# Side-chain substitutions in a minibinder for enoyl-CoA hydratase

The target was enoyl-CoA hydratase from *Priestia*.

Target sequence: MLGKRVKLGRFIEELSVGETFLKEEKMEDRELLLYLGLTDDANPLYIQHDYTAQTPVKKPIVPSIMLSGMITSTISKHFPGPGSQILSQSLQFIHPVYHYETIEISLKILELNRDSETIKIDVVANKDNRNVIKGEILVRTPYRPKELDEYVFQNF

Starting binder sequence: GRQRRTLIRVARKILRNAEKVDAQMAFYARKILGIAKDPSIPLRVVLGSNNAAAQIIESKLRLLGANSRAARRARRYARELKRLVRKFSREQ

Co-folded model of the target and the binder:
């Protein structure tokens, strides 16, 4: 599965309330097309220009779940990083995001629970000085790997 | 494989015609061509991506009311791409 070279992110004792992480994400065609291909999602709101022209959004929009995936990918790659587990998400998708647009994702640790080894992350995403996503994500920090017990090998 | 080569051939035809009509449609055609050429991407995902892009291109051409020879050809090849996706999806 994961190779021995996989580095883990930060454990709970390495984190502090108030820490922030900022990342820009551009809505590129290749990633969008791969998302739509992976999910087989043919929603006309994401695909059909003539349909969307008749709606308040006017143009096809980026799927909300794809945006959520970019946010959770940022968490699992950087903040707190590899080995983290998304336990829950509560996000509002306030305004549509269109293809080729760039959003700025801002993450901030609001709460930290050392007993459960979880953090609550405040999520804000902005486009052109306008809030497009807000909410919170509960994350379990990476599990600390155990060394193999010498006794276990003796029982082979 | 043969299925990927067929998808690539049709995507190239879409690209050649779409670039004469609309830069955004050409951009979509170029991206599905790259996706089809990447062997690390499973065929099932390639098929879905190509189907999505074909629908995007067709719907944009309908919205624009584009009736040039290039626009008609781009729509025809996009329909062909959708038919191939259905065919290859059944063979999976």
């Amino acid at each position: 599965m994961l190779g021995k070279r996989v580095k883990l992110g930060r454990f709970i004792e390495e984190l502090s309330v108030g820490e922030t992480f900022l990342k820009e994400e551009k809505m590129e065609d290749r990633e969008l097309l791969l998302y739509l291909g992976l999910t087989d999602d043919a929603n006309p709101l994401y695909i059909q220009h003539d349909y969307t022209a008749q709606t308040p959004v006017k143009k096809p929009i980026v799927p909300s779940i794809m945006l959520s995936g970019m946010i959770t990918s940022t968490i699992s790659k950087h903040f707190p990083g590899p080995g983290s587990q998304i336990l829950s998400q509560s996000l509002q998708f306030i305004h549509p995001v269109y293809h080729y647009e760039t959003i700025e994702i801002s993450l901030k640790i609001l709460e930290l629970n050392r007993d459960s080894e979880t953090i609550k992350i405040d999520v804000v995403a902005n486009k052109d000085n306008r809030n497009v996503i807000k909410g919170e994500i509960l994350v379990r920090t990476p599990y600390r790997p155990k060394e193999l017990d010498e006794y276990v090998f003796q029982n082979f | 494989g043969r299925q990927r080569r067929t998808l690539i051939r049709v995507a190239r035809k879409i690209l050649r015609n779409a670039e004469k009509v609309d830069a955004q449609m050409a951009f979509y055609a170029r991206k599905i061509l790259g996706i089809a050429k990447d062997p690390s991407i499973p065929l099932r995902v390639v098929l879905g991506s190509n189907n999505a892009a074909a629908q995007i291109i067709e719907s944009k051409l309908r919205l624009l009311g584009a009736n040039s020879r290039a626009a008609r050809r781009a729509r025809r090849y996009a329909r062909e791409l959708k038919r191939l996706v259905r065919k290859f999806s059944r063979e999976q």

Nothing was measured in a laboratory: the structures were predicted, and each outcome was judged by the model's score for the interface.

## Along the binder's third helix

The first candidate changed glutamine 55 to tryptophan and serine 59 to asparagine, and came out behind the starting design, the initial reference. Gln55 had hydrogen-bonded to target Gln48, and Ser59 to the backbone of target Ile47 and His49. The model could not place the variant reliably, and neither substitution could be blamed alone.

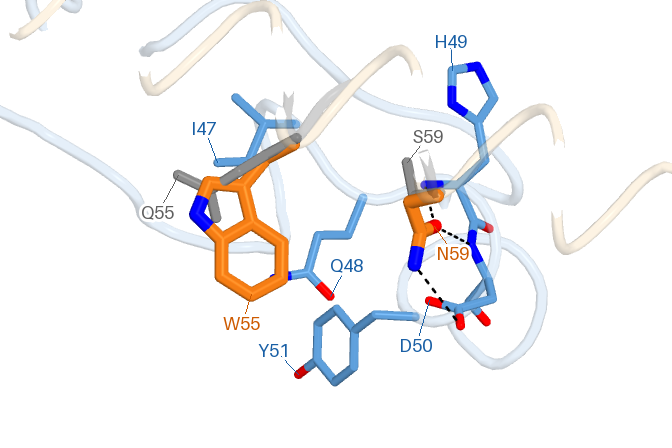
Glutamine 55 to tryptophan and serine 59 to asparagine near target Ile47, Gln48 and His49, with old side chains gray, new ones orange and target residues blue. The close-ups each come from a single predicted structure, whose polar contacts are dashed; the text follows the consensus of the predictions, so the two can differ.

Glycine 48 to aspartate was far inferior by the score. Gly48 had grazed target Gly37, and the variant had no trustworthy placement. A plausible cause was repulsion between the new carboxylate and nearby target Asp40.

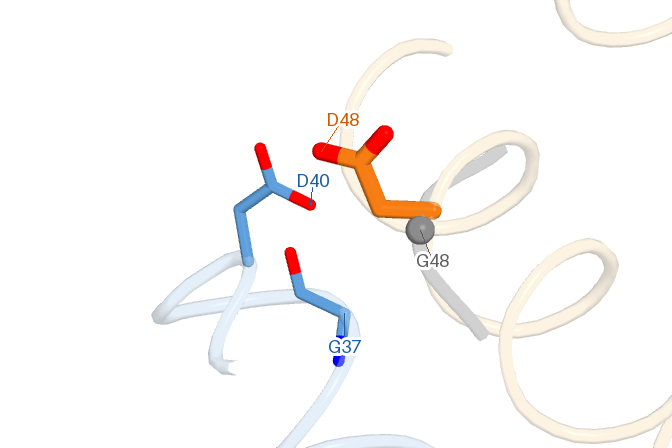
Glycine 48 to aspartate, beside target Gly37 and Asp40.

Serine 49 to asparagine was computed to be strongly unfavorable. Ser49 had rested against target Leu33 and hydrogen-bonded to its backbone. A longer amide probably could not fit where the hydroxyl had, although the predicted complex was too uncertain to show this.

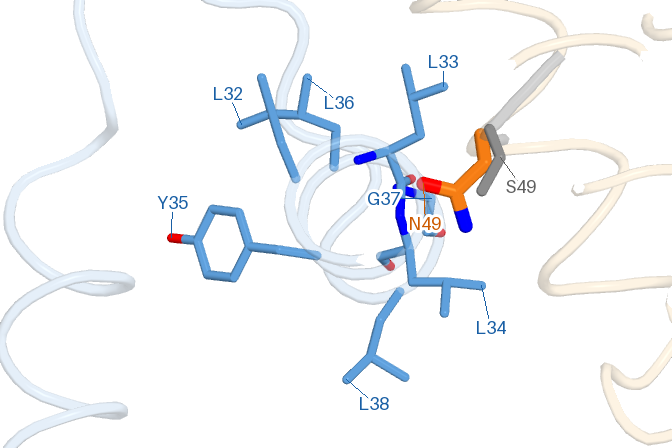
Serine 49 to asparagine, overlaid on the reference pose, with target Leu32 through Leu38.

With alanine 52 changed to tryptophan, the design came out behind in the prediction. The alanine methyl had sat against target Leu36. No dependable arrangement emerged for the variant, perhaps because the indole ring needed more room than that spot offered.

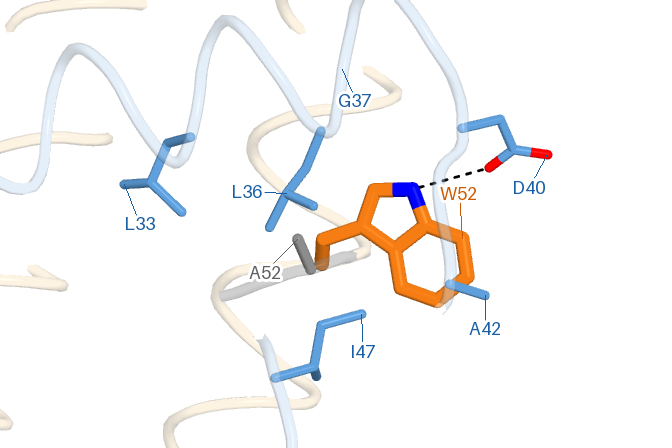
Alanine 52 to tryptophan, among target Leu33, Leu36, Gly37 and Ile47.

Serine 59 to threonine came out far behind, leaving the starting design as the reference. Threonine kept a hydroxyl, but its extra methyl may have obstructed the close approach to the backbone of target Ile47 and His49. The model gave no reliable geometry against which to check that idea.

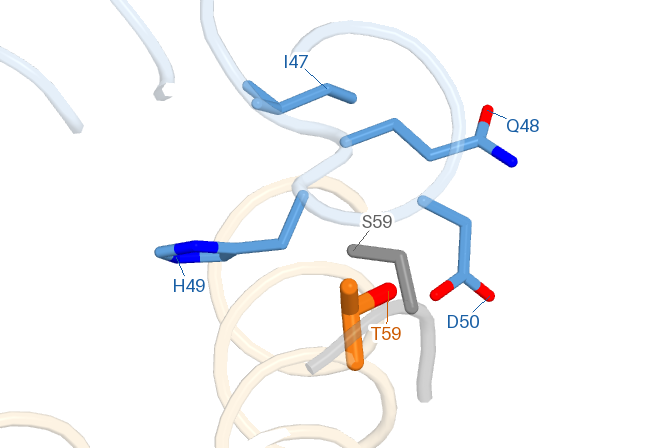
Serine 59 to threonine, with target Ile47 through Asp50.

## Around target Leu33, Ile47 and His49

Isoleucine 56 to methionine, also in the third helix, was far superior by the score and became the reference. Ile56 had packed against target Ile47, whereas Met56 reached both Ile47 and Leu33. Binder Tyr28 also traded its contact with target Leu33 for a hydrogen bond to His49, and binder Arg62 settled against target Asp50. The flexible, unbranched side chain may have suited this hydrophobic patch and let its neighbors seat better.

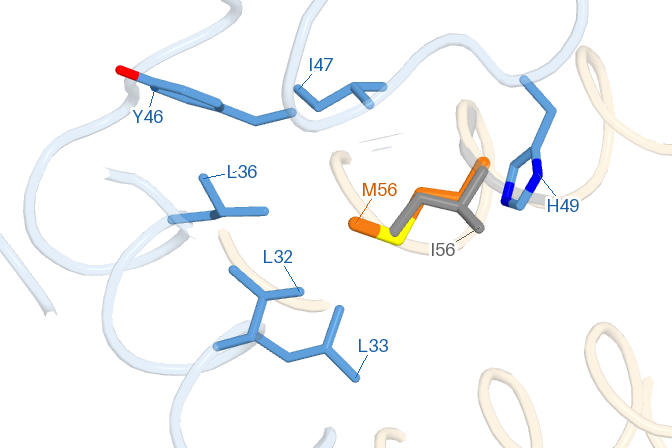
Isoleucine 56 to methionine, facing target Leu32, Leu33, Leu36 and Ile47.

Leucine 63 to glutamate was computed to be unfavorable. Both side chains lay against target His49, Asp50 and Ala53, so the contacts alone did not explain the difference. Placing a negative charge beside Asp50 was a likely cost.

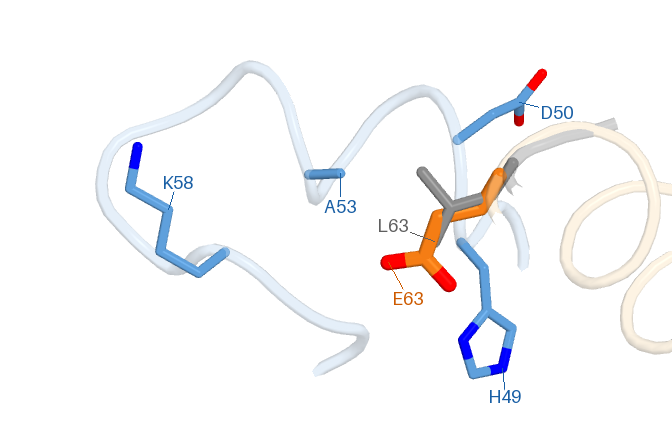
Leucine 63 to glutamate, near target His49, Asp50 and Ala53.

Shortening methionine 56 to alanine gave an inferior score. Ala56 still touched target Ile47 but no longer reached Leu33, which binder Ala53 now met instead. That small contact apparently did not replace the nonpolar bulk of methionine.

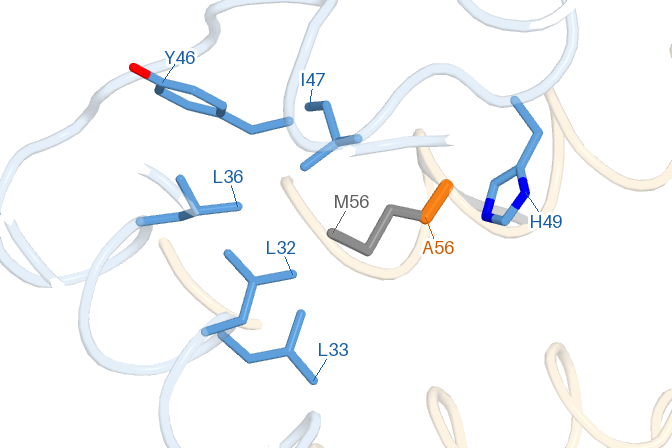
Methionine 56 to alanine, with target Leu33, Leu36 and Ile47.

Alanine 53 to valine came out far behind in the prediction. Ala53 had only brushed target Leu33, and valine packed against it. However, binder Met56 lost Leu33, and the hydrogen bonds from binder Tyr28 to target His49 and from binder Ser59 to the target Ile47 backbone disappeared. New ones joined binder Gln24 to His49 and Ser59 to the target Asp50 backbone. The branched side chain seemed to have gained its contact by shifting the wider interface.

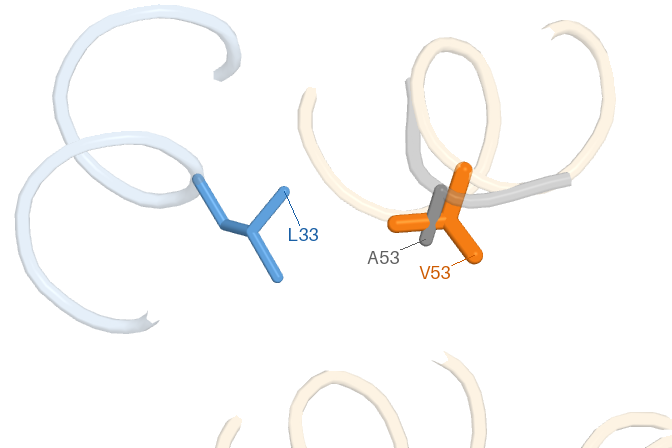
Alanine 53 to valine, next to target Leu33.

## The binder's second helix and its neighbors

The next candidate combined lysine 31 to glutamate, in the second helix, with serine 89 to arginine, in the fourth. It came out ahead, and both substitutions entered the reference. Lys31 had skimmed target Asp29, Arg30 and Leu33, while Glu31 packed against Asp29 and Arg30, possibly attracted by the arginine's charge. Ser89 had lacked a consistent partner, while Arg89 formed a salt bridge with target Asp40. Binder Leu63 lost touch with target Ala53. This comparison alone could not divide the credit.

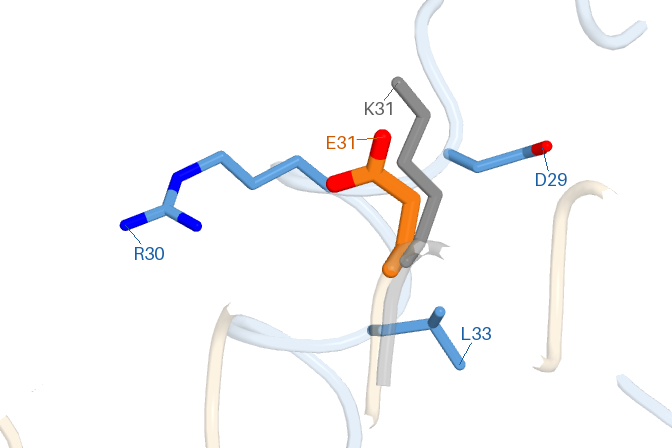
Lysine 31 to glutamate, with target Asp29, Arg30 and Leu33.

Phenylalanine 27 to serine was computed to be favorable and was carried forward. In the reference, this second-helix ring had leaned on target Tyr100. Serine instead hydrogen-bonded to target Asp29, and binder Gln24 gained a hydrogen bond to Tyr100. A small hydroxyl group probably suited this polar spot better. Binder Met56 lost its contacts with target Leu32 and Leu33, suggesting that its value did not rest on those alone.

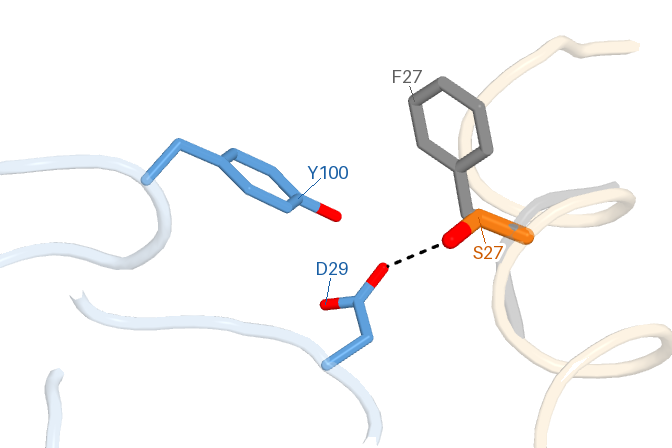
Phenylalanine 27 to serine, near target Asp29 and Tyr100.

Together, isoleucine 35 to glutamate and methionine 56 to glutamine were inferior by the score. Glu35 still met target Leu34, and Gln56 still met target Ile47, but polar groups now faced these hydrophobic partners. Among other shifts, binder Asp38 lost its salt bridge to target Arg30, and binder Ile32 and Ser49 stopped packing against target Leu33. Either substitution, or both, could have been responsible.

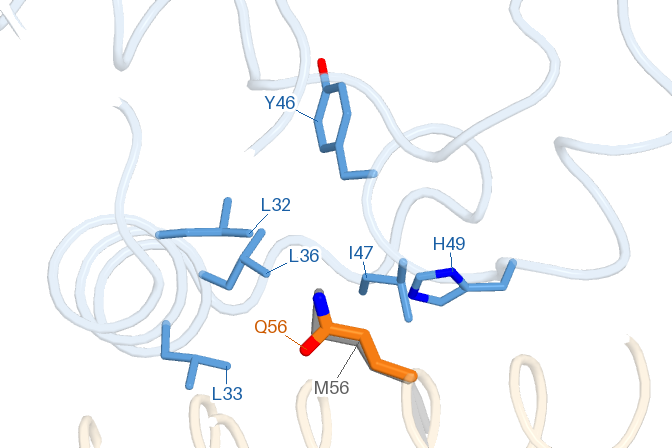
Methionine 56 to glutamine, with target Leu33, Leu36 and Ile47.

## Near target Asp50, Asp40 and Arg30

Arginine 62 to asparagine, in the third helix, scored about level with the reference and was not kept. Arg62 had made a hydrogen bond to target Gln48 and a salt bridge to target Asp50. Asn62 gave up both but hydrogen-bonded to Asp50 and stayed against it, which may have been enough.

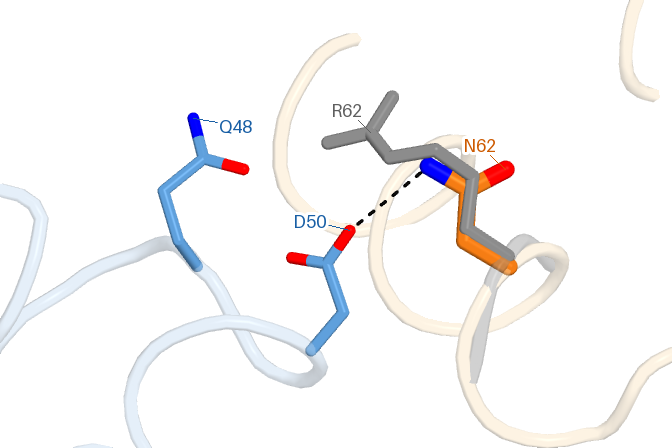
Arginine 62 to asparagine, beside target Gln48 and Asp50.

Glycine 48 to asparagine left the prediction essentially unchanged and was set aside. Asn48 lay against target Gly37 and Asp40 and hydrogen-bonded to the Gly37 backbone, while binder Ser49 lost its bond to the target Leu33 backbone. Gain and loss may have canceled. Since asparagine and aspartate are similar in size, this pointed to charge as the earlier problem here.

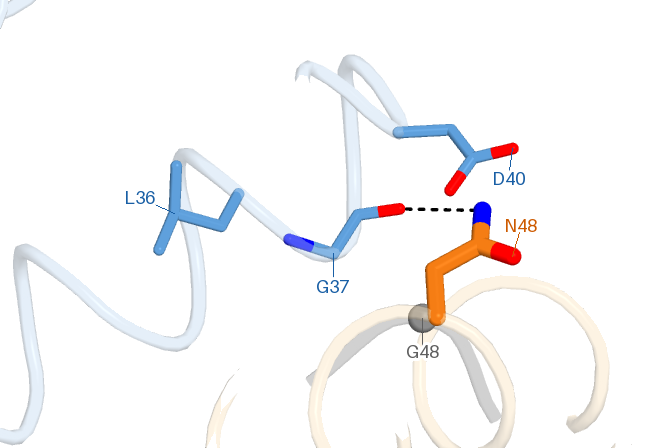
Glycine 48 to asparagine, with target Leu36, Gly37 and Asp40.

Pairing isoleucine 32 to glutamine with arginine 62 to leucine came out about even, so the reference stood. Gln32 kept little of the isoleucine's contact with target Leu33, and Leu62 touched target Asp50 without the arginine's polar bonds. New packing may have compensated, as binder Ile35 and Ala53 met target Leu33 and binder Met56 met target Leu32.

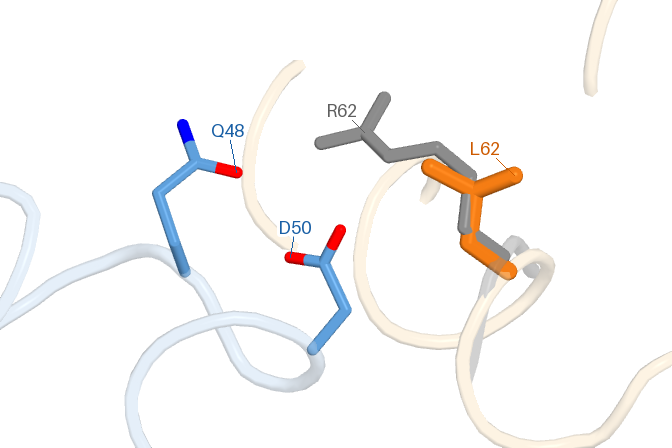
Arginine 62 to leucine, near target Gln48 and Asp50.

Glycine 34 to glutamate, in the second helix, was computed to be neutral and was not adopted. Both residues made only glancing contact with target Arg30. Having an opposite charge nearby did not produce a salt bridge.

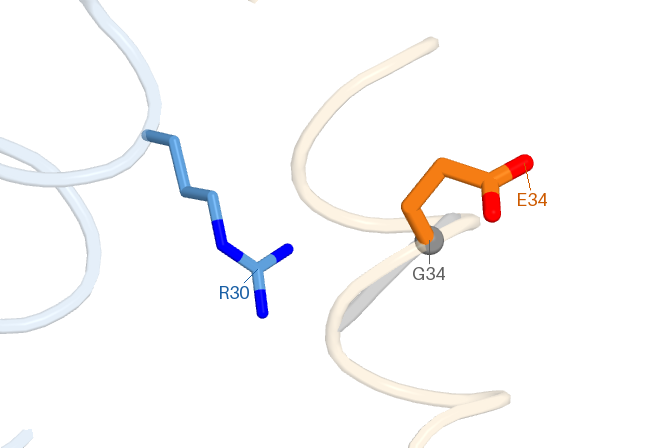
Glycine 34 to glutamate, with target Arg30.

Arginine 89 to valine made no appreciable difference to the score, and arginine stayed. Valine lost the salt bridge to target Asp40 and found no lasting contact of its own. The bridge therefore looked dispensable, which suggested that binder Glu31 had supplied the gain in the earlier paired substitution.

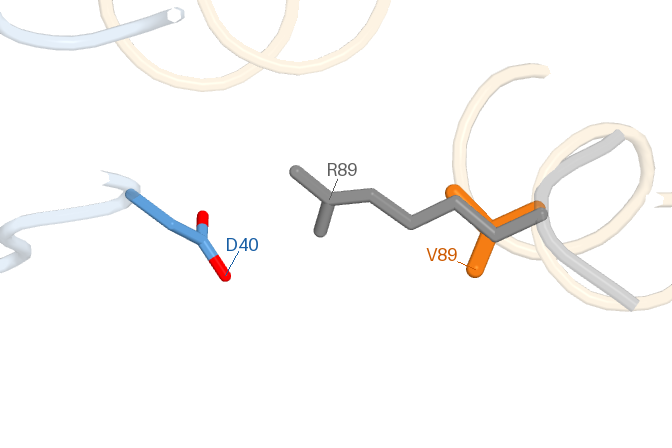
Arginine 89 to valine, with target Asp40.

Glycine 65 to lysine was on a par with the reference and was not retained. This binder loop position made no sustained contact with the target in either form, so the added charge presumably had little to act on.

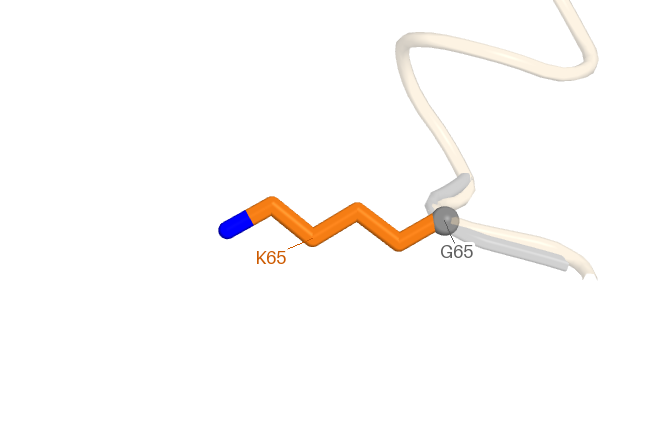
Glycine 65 to lysine, with no target residue close enough to be drawn.

## The interface as a whole

The best design carried phenylalanine 27 to serine, lysine 31 to glutamate, isoleucine 56 to methionine and serine 89 to arginine. It was far superior to the start by the score, and its interface was predicted with confidence.

Final binder sequence: GRQRRTLIRVARKILRNAEKVDAQMASYAREILGIAKDPSIPLRVVLGSNNAAAQMIESKLRLLGANSRAARRARRYARELKRLVRKFRREQ

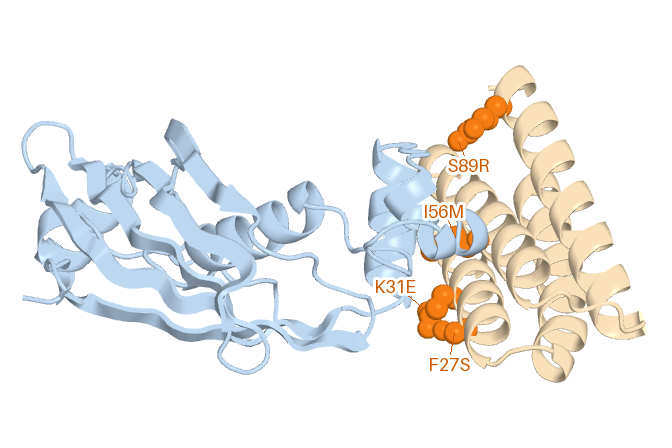
The whole final complex, with the target pale blue, the binder pale orange and the side chains that differ from the start as orange spheres.

The predictions favored a binder whose second and third helices covered the target's hydrophobic Leu33, Leu34, Leu36, Leu38 and Ile47. Binder position 56 did best with long, flexible, nonpolar methionine. Around it, small residues were preferred: alanine at 52 and 53, and serine at 49 and 59, where hydrogen bonds reached the target backbone. Every enlargement tried at those four positions came out behind.

Near target Asp29 and Arg30, the predictions favored a small hydrogen-bonding residue at binder position 27 and, probably, glutamate at 31. Binder Gln24, Tyr28, Asp38 and Gln55 added modelled polar contacts, though none was varied alone. Positions 34, 62, 65 and 89 tolerated the alternatives tried.

Besides crowding the small residues, the predictions argued against acidic side chains at binder positions 48 and 63, near target Asp40 and Asp50, and against making 35 and 56 polar together.